Scientist: The target is LptC, a lipopolysaccharide export protein from the Bacteroidota/Chlorobiota group; the sequence may be only one domain of it. Target: MEDQKMRPARYLSLFMVTALLFAGTACNKFVVKNVDYSHKIESVLTPDETGSVTDVRHGISFNINPFLKQEFGEDSSHTVDEVRLIRDSKGYYFITANDFKHVYVMEPEKSELKLENRIKVSDSGLNAPAFNMRDTMVQLIQSDSNTVVTLSAKGKIKQEEQS
The binder is a nanobody, numbered sequentially along the chain. Starting design: QVQLQESGGGLVEAGGSLRLSCLGSGLFSSVHLVGWFRQAPGKEREFVASISSRTGRTNYADSVKGRFTISRDNAKNTVYLQMSSLKPEDTAVYYCAGYQLWRPAVWGQGTQVTVSS

Backbone model:
Amino acid sequence: MEDQKMRPARYLSLFMVTALLFAGTACNKFVVKNVDYSHKIESVLTPDETGSVTDVRHGISFNINPFLKQEFGEDSSHTVDEVRLIRDSKGYYFITANDFKHVYVMEPEKSELKLENRIKVSDSGLNAPAFNMRDTMVQLIQSDSNTVVTLSAKGKIKQEEQS
Amino acid sequence: QVQLQESGGGLVEAGGSLRLSCLGSGLFSSVHLVGWFRQAPGKEREFVASISSRTGRTNYADSVKGRFTISRDNAKNTVYLQMSSLKPEDTAVYYCAGYQLWRPAVWGQGTQVTVSS
């Protein structure tokens, strides 16, 4: 049993938290819509045999084959075992995979996902890339490098120190 | 356009059963995967189960495996979540989601499930 003998100041704190919950919930529809599961959590996804990729947690589905064609050419039989995806705080989806030279940014739309940007991040192809979220910014990390590339939906953010 | 409507929620005693329905309308044939999610007060929405319309393959969260069964009736454009051996921690609003290629998931409005001890 957690002792809950509370001093008067703790009652005010609990009352403020309760009042916040009581006043902070506007309508149940706000909770039903797009819960932001993507914040700070990367998805690692496996395409199916048709190239379809579904991220149930982030609430999207797409096909990787158009991106494969852009990366490796129309006639390439190149495949990927993993697709890396993260959603930033504004709802943009960042997508890449091993050997890609670009990160693909999908625009959040009410009825469709649109390619917003194609950000060049490698001249020779990414090596085991992964995404991280730091505050409101997306970071691209390669597993065998200390290099960190900071991204927004508009492109690379310059002046980022490699630490 | 796809619209989803959940039904079948209610109050049930622990150990009981409920069947939720997710009725699709519009271009529901373009939905290639349907998922069930739930959200308890003050918690994040969590995955419960999914079913592929193309292959019939199912996936379940560990917390519901062996107790919940997802199924689809293509003739009725309906996906079911059969819930058995219900526990108080299953209390939540349950949502279905439909996935179409190149589109954000479509969500229903939710149905309340309350499991009393």
How does it sit?

Colleague: Mostly through CDR3, against target strands. The backbones of Trp102 and Ala105 pair with the target: Trp102 with Ser61 and Leu113, Ala105 with Gly59. Tyr99 covers Thr54, Val56 and Gly59, while Leu101 covers Ser61 and Phe62. From CDR1, His32 hydrogen-bonds to Ser61; from CDR2, Arg54 forms a salt bridge with Asp48 and Glu49. All of this is computed: the structures are predicted, and the binding calls come from scoring their interfaces, not from measurement.

Scientist: Then the starting design is the reference. First round, in CDR3: does W102F favour binding or disfavour it?

Colleague: Disfavours it, by a large predicted margin, so the reference stays. Trp102 packs against the target's Phe62, Asn63, Pro66, Phe67 and Met106. With Phe102, the model no longer places the binder reliably. Phenylalanine is aromatic but smaller, so it may fill this patch less well.

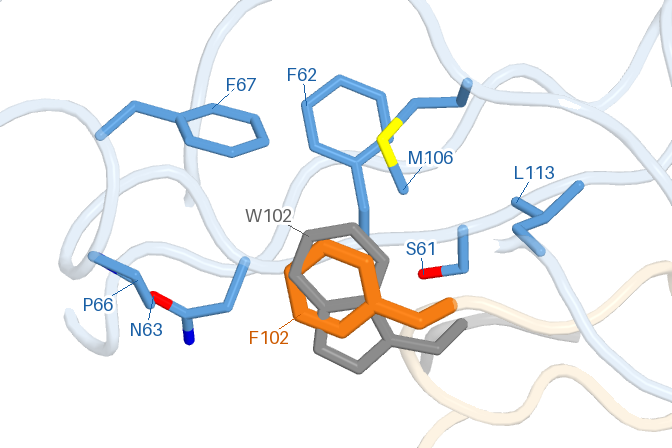
Close-up of W102F, with the old side chain in gray, the new one in orange and target residues Ser61, Phe62, Asn63, Pro66, Phe67, Met106 and Leu113 in blue. Each close-up shows one of several predicted models, with close polar atoms joined by dashes; only those that persist from model to model count as bonds in the text.

Scientist: Next round, two mutations together: R54Y in CDR2 and W102N in CDR3. Would you expect them to destabilise the binder–target complex?

Colleague: Yes, the complex is likely much less stable, and the reference is unchanged. Arg54 has its salt bridge with Asp48 and Glu49, and Trp102 its broad packing; the double mutant has no dependable predicted placement. Tyrosine lacks arginine's charge, and asparagine is small and polar where tryptophan is large and aromatic. Either loss could matter, and the pair can't tell us which does.

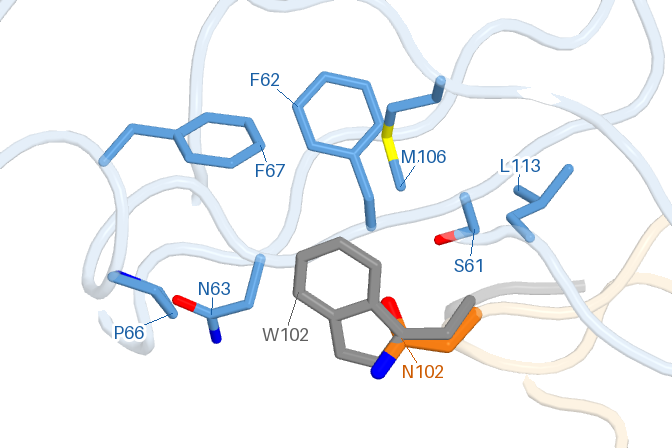
Close-up of W102N, with target residues Ser61, Phe62, Asn63, Pro66, Phe67, Met106 and Leu113.

Scientist: Back to single mutations. At the start of the CDR3 contact stretch, what's the verdict on Y99I?

Colleague: Unfavourable, with far weaker predicted binding; the reference holds. Tyr99 packs on the target's Thr54, Val56 and Gly59, and its side chain hydrogen-bonds to the backbone of Val56. Isoleucine has neither the ring nor the hydroxyl, which may be why the modelled binder loses its settled position.

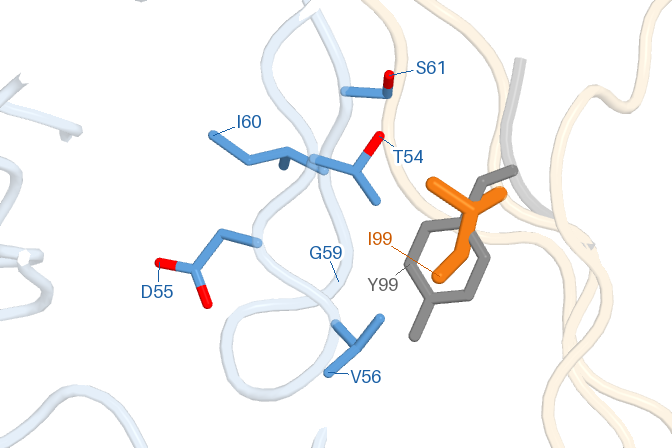
Close-up of Y99I, the variant laid onto the earlier design's pose, with target residues Thr54, Asp55, Val56, Gly59, Ile60 and Ser61.

Scientist: And in CDR1, could L33Y boost the binder's affinity for the target?

Colleague: No, the prediction is for weaker binding, and by a lot. The reference stays. Leu33 only grazes the target's Val56, so its contacts don't explain so large a drop. Tyrosine's extra bulk may be hard to fit there, but that is a guess: the variant has no trustworthy pose to inspect.

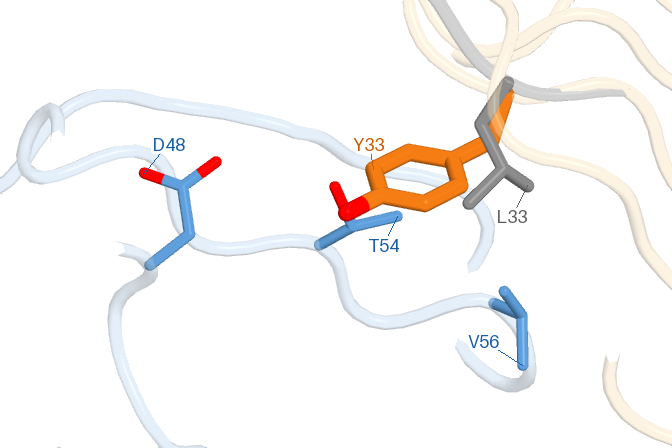
Close-up of L33Y, the variant laid onto the earlier design's pose, with target residues Asp48, Thr54 and Val56.

Scientist: Another pair: R57H in CDR2 and P104Y in CDR3. What are they likely to do to binding?

Colleague: Likely enhance it, a clear predicted gain, so this double mutant becomes the reference. Pro104 packs only on the target's Glu112. Tyr104 reaches Ile60, Tyr93, Pro108, Ser111 and Leu113, hydrogen-bonds to Tyr93, and pairs backbone to backbone with Ser111. The pose shifts too: Arg103 gives up its hydrogen bond to Ser111's backbone and forms a salt bridge with Glu112. Tyrosine's larger, aromatic side chain plausibly helps, but the mutations come together, so the credit isn't settled. Residue 57 has no lasting target contact before or after.

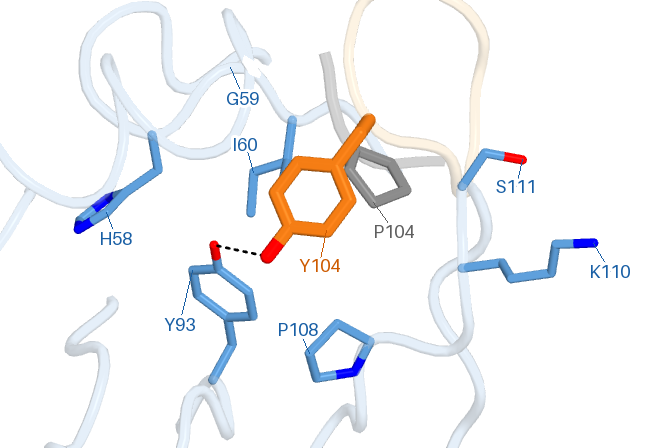
Close-up of P104Y, with target residues His58, Gly59, Ile60, Tyr93, Pro108, Lys110 and Ser111.

Scientist: On that new reference, predict the consequence of A105L for target engagement.

Colleague: Probably much weaker engagement; the reference keeps its alanine. Ala105 lies against the target's Gly59, pairing with it backbone to backbone. Leucine is considerably larger, so it may not fit so close to the strand, and the prediction gives no firm pose.

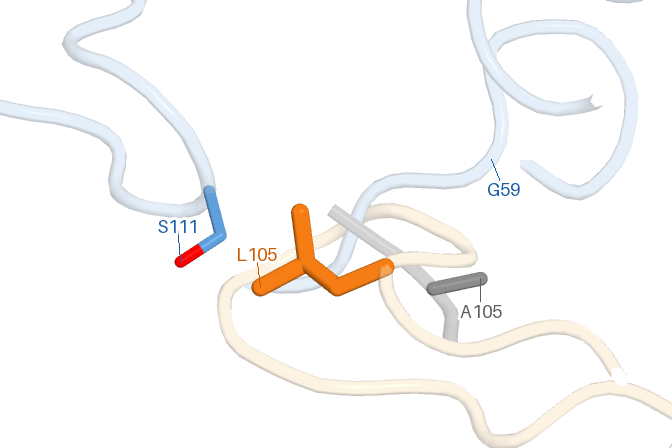
Close-up of A105L, the variant laid onto the earlier design's pose, with target residues Gly59 and Ser111.

Scientist: Now CDR2 on its own. Does R54I favour binding or disfavour it?

Colleague: Favours it, with a clear predicted improvement, so Ile54 is carried forward. In the shifted pose of the current reference, Arg54 no longer has its salt bridge and merely packs on the target's Thr50. Ile54 touches Thr50 even more lightly, and the pose moves again. The contacts don't account for the gain; perhaps an uncharged side chain simply costs less here once the charge has no partner.

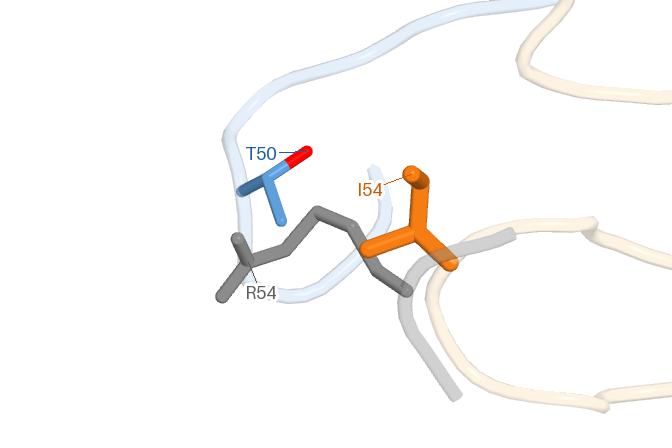
Close-up of R54I, with target residue Thr50.

Scientist: Returning to position 99, would you expect Y99F to destabilise the complex?

Colleague: No, the complex is likely stabilised, a clear predicted gain, and Phe99 joins the reference. Tyr99 at this stage packs on Thr54, Val56, Gly59 and Ser61, but no longer shows its hydrogen bond to Val56. Phe99 keeps all that packing and adds Ile60. Dropping a hydroxyl with no partner probably costs little on this partly greasy surface.

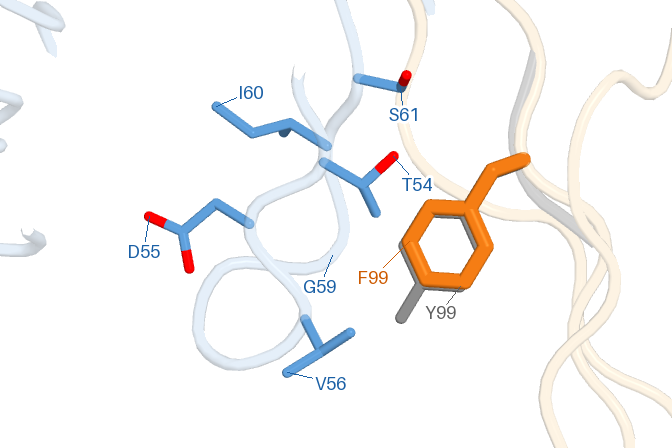
Close-up of Y99F, with target residues Thr54, Asp55, Val56, Gly59, Ile60 and Ser61.

Scientist: Two more together: I54V in CDR2 and L101G in CDR3. What's the verdict?

Colleague: Unfavourable, with far weaker predicted binding; the reference is unchanged. Ile54 has only its light touch on Thr50, whereas Leu101 packs on the target's Ser61, Phe62 and Asn63. Glycine has no side chain to do that, so its loss is the likelier culprit, though the pair doesn't prove it. The modelled pose is unreliable.

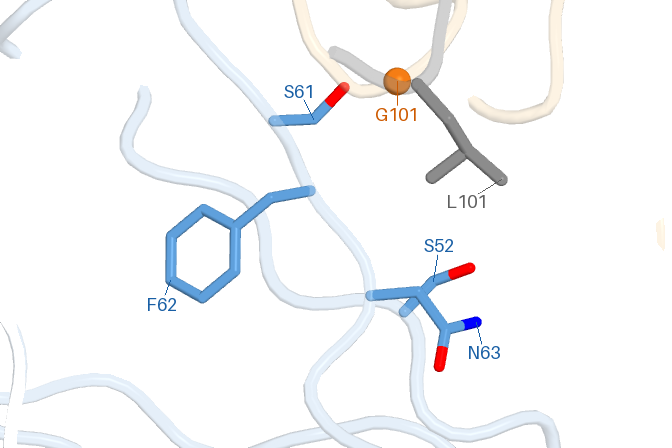
Close-up of L101G, with target residues Ser52, Ser61, Phe62 and Asn63.

Scientist: The reference has changed since A105L was last tried. Could the same mutation boost binding now?

Colleague: No, weaker binding is predicted, again by a large margin, and Ala105 stays. It still packs on Gly59 and shares the backbone pairing, and leucine again leaves the binder without a well-defined position. Size remains the simplest explanation.

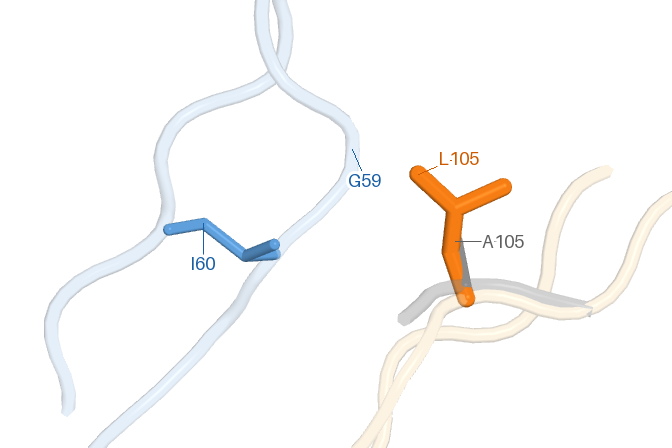
Close-up of A105L, the variant laid onto the earlier design's pose, with target residues Gly59 and Ile60.

Scientist: What's the pair H32R, in CDR1, and L101W, in CDR3, likely to do to binding?

Colleague: Likely diminish it severely; neither mutation is kept. His32 hydrogen-bonds to and packs on Ser61, next to where Leu101 covers Ser61, Phe62 and Asn63. Both replacements are larger, so crowding is possible, but with both changed at once and no steady pose, the blame can't be divided.

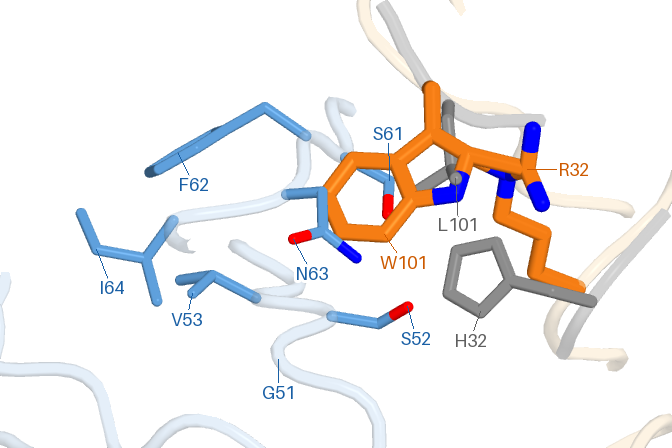
Close-up of L101W and H32R, the variant laid onto the earlier design's pose, with target residues Gly51, Ser52, Val53, Ser61, Phe62, Asn63 and Ile64.

Scientist: Further along CDR3, predict the consequence of Y104W with A105S for target engagement.

Colleague: Probably much weaker engagement, so the reference stands. Tyr104 has its wide packing and its hydrogen bond to Tyr93; Ala105 sits on Gly59. Both new side chains are bulkier, which may strain a close-fitting stretch, but the model finds no convincing pose and the two effects can't be separated.

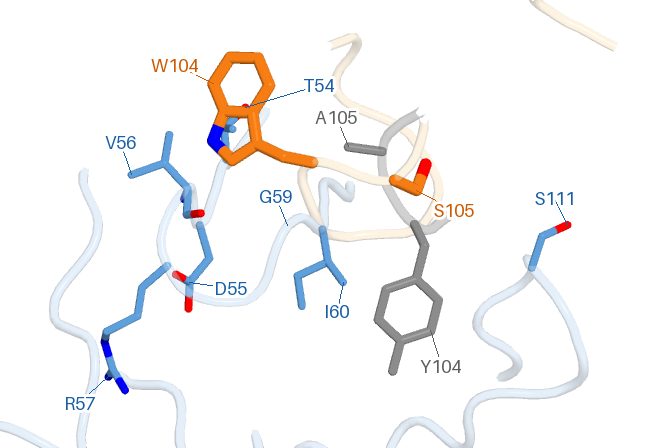
Close-up of Y104W and A105S, the variant laid onto the earlier design's pose, with target residues Thr54, Asp55, Val56, Arg57, Gly59, Ile60 and Ser111.

Scientist: Position 104 alone, then. Does Y104N favour binding or disfavour it?

Colleague: Disfavours it, strongly, in the prediction; Tyr104 stays. This time the binder does get a pose, though a shifted one. Asn104 keeps the backbone pairing with Ser111, and its side chain hydrogen-bonds to the backbone of Lys110. Gone are the packing on Ile60, Tyr93, Pro108, Ser111 and Leu113 and the hydrogen bond to Tyr93. A small polar side chain probably can't replace that aromatic coverage.

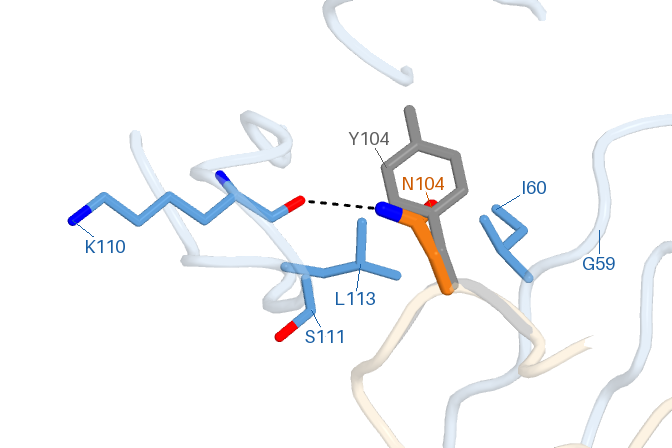
Close-up of Y104N, the old binder laid onto the new pose, with target residues Gly59, Ile60, Lys110, Ser111 and Leu113.

Scientist: W102F was tried on the starting design. Would you expect it to destabilise the complex on today's reference?

Colleague: No, complex stability likely stays about the same. With no gain, the reference keeps Trp102. Phe102 retains the backbone pairing with Ser61 and Leu113 and the packing on Phe62, Asn63 and Met106, losing only Phe67. The large penalty predicted on the starting design is absent here, perhaps because the improved surroundings now hold the loop in place.

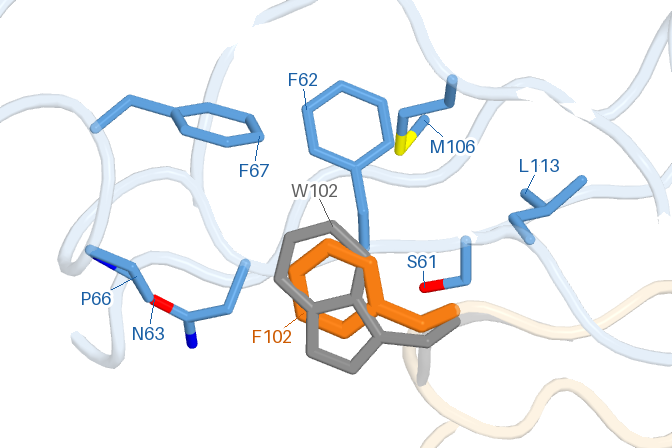
Close-up of W102F, with target residues Ser61, Phe62, Asn63, Pro66, Phe67, Met106 and Leu113.

Scientist: At position 99 again, what's the verdict on F99L?

Colleague: Unfavourable, with far weaker predicted binding; Phe99 remains. It packs on Thr54, Val56, Gly59, Ile60 and Ser61. Leucine is also greasy but has no aromatic ring, and the modelled binder loses its defined placement. That suggests hydrophobicity alone isn't enough here.

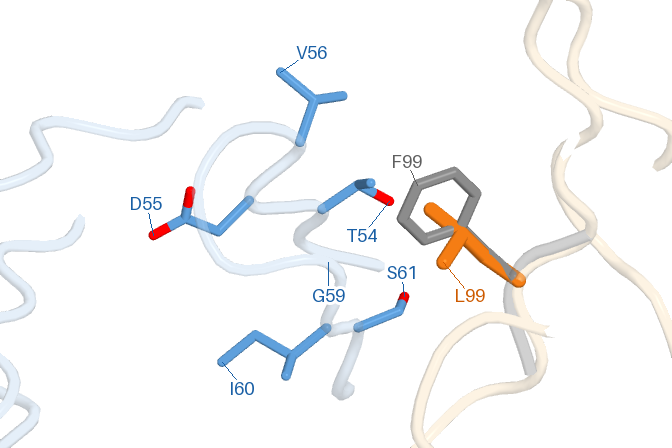
Close-up of F99L, the variant laid onto the earlier design's pose, with target residues Thr54, Asp55, Val56, Gly59, Ile60 and Ser61.

Scientist: Now a pair spanning two loops: L33I in CDR1 and R103Y in CDR3. Could they boost binding?

Colleague: No, they are predicted to weaken it, and heavily, so the reference stays. Ile33 actually packs on Thr54, which Leu33 only brushes. Tyr103 still packs on Ser111 and Glu112 but loses Arg103's hydrogen bond to Ser111 and its salt bridge with Glu112. Losing a positive charge opposite a glutamate is a plausible cause, though the pair leaves it unproven, and the pose shifts as well.

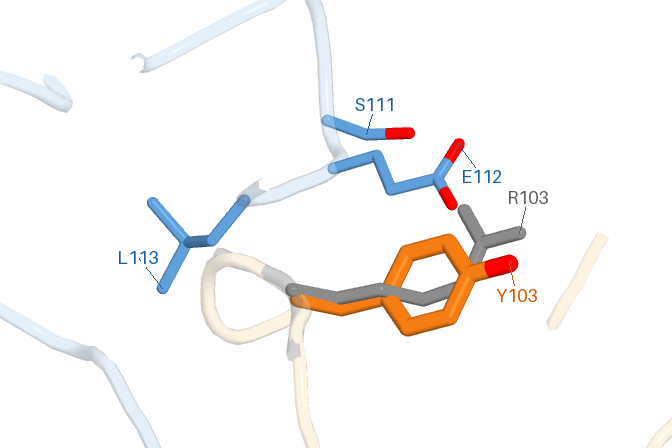
Close-up of R103Y, the old binder laid onto the new pose, with target residues Ser111, Glu112 and Leu113.

Scientist: So which design stands at the end?

Colleague: The one carrying R57H, P104Y, R54I and Y99F, predicted to be far better than the start, with a confidently modelled interface. Final design: QVQLQESGGGLVEAGGSLRLSCLGSGLFSSVHLVGWFRQAPGKEREFVASISSITGHTNYADSVKGRFTISRDNAKNTVYLQMSSLKPEDTAVYYCAGFQLWRYAVWGQGTQVTVSS

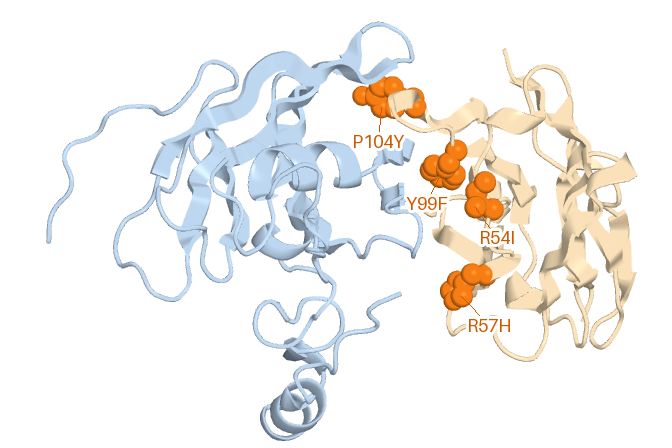
The whole final complex, with the target in pale blue, the binder in pale orange and the side chains that differ from the start as orange spheres.

Scientist: What does this target want from a binder?

Colleague: The predictions favour a CDR3 that lies along the target's strands, around Gly59 to Asn63 and Ser111 to Leu113. Position 99 wants an aromatic ring: phenylalanine does best, tyrosine serves, and isoleucine and leucine both fare far worse. Position 104 favours tyrosine, which combines broad packing with a hydrogen bond to Tyr93; asparagine gives that up, and tryptophan is only tested alongside A105S. Position 105 should stay small, since leucine is heavily penalised twice; serine is unresolved.

Position 102 wants a large aromatic, with tryptophan the safer choice because phenylalanine is tolerated only in the improved design. Leucine at 101, arginine at 103 facing Glu112, and histidine at 32 look worth keeping, but their replacements are tested only in pairs. Leu33 is best left alone, as tyrosine there is predicted to be very costly. At position 54, isoleucine beats an arginine that has lost its salt bridge. Above all, avoid bulk against Gly59 and avoid swapping the aromatics at 99 and 104 for non-aromatic side chains.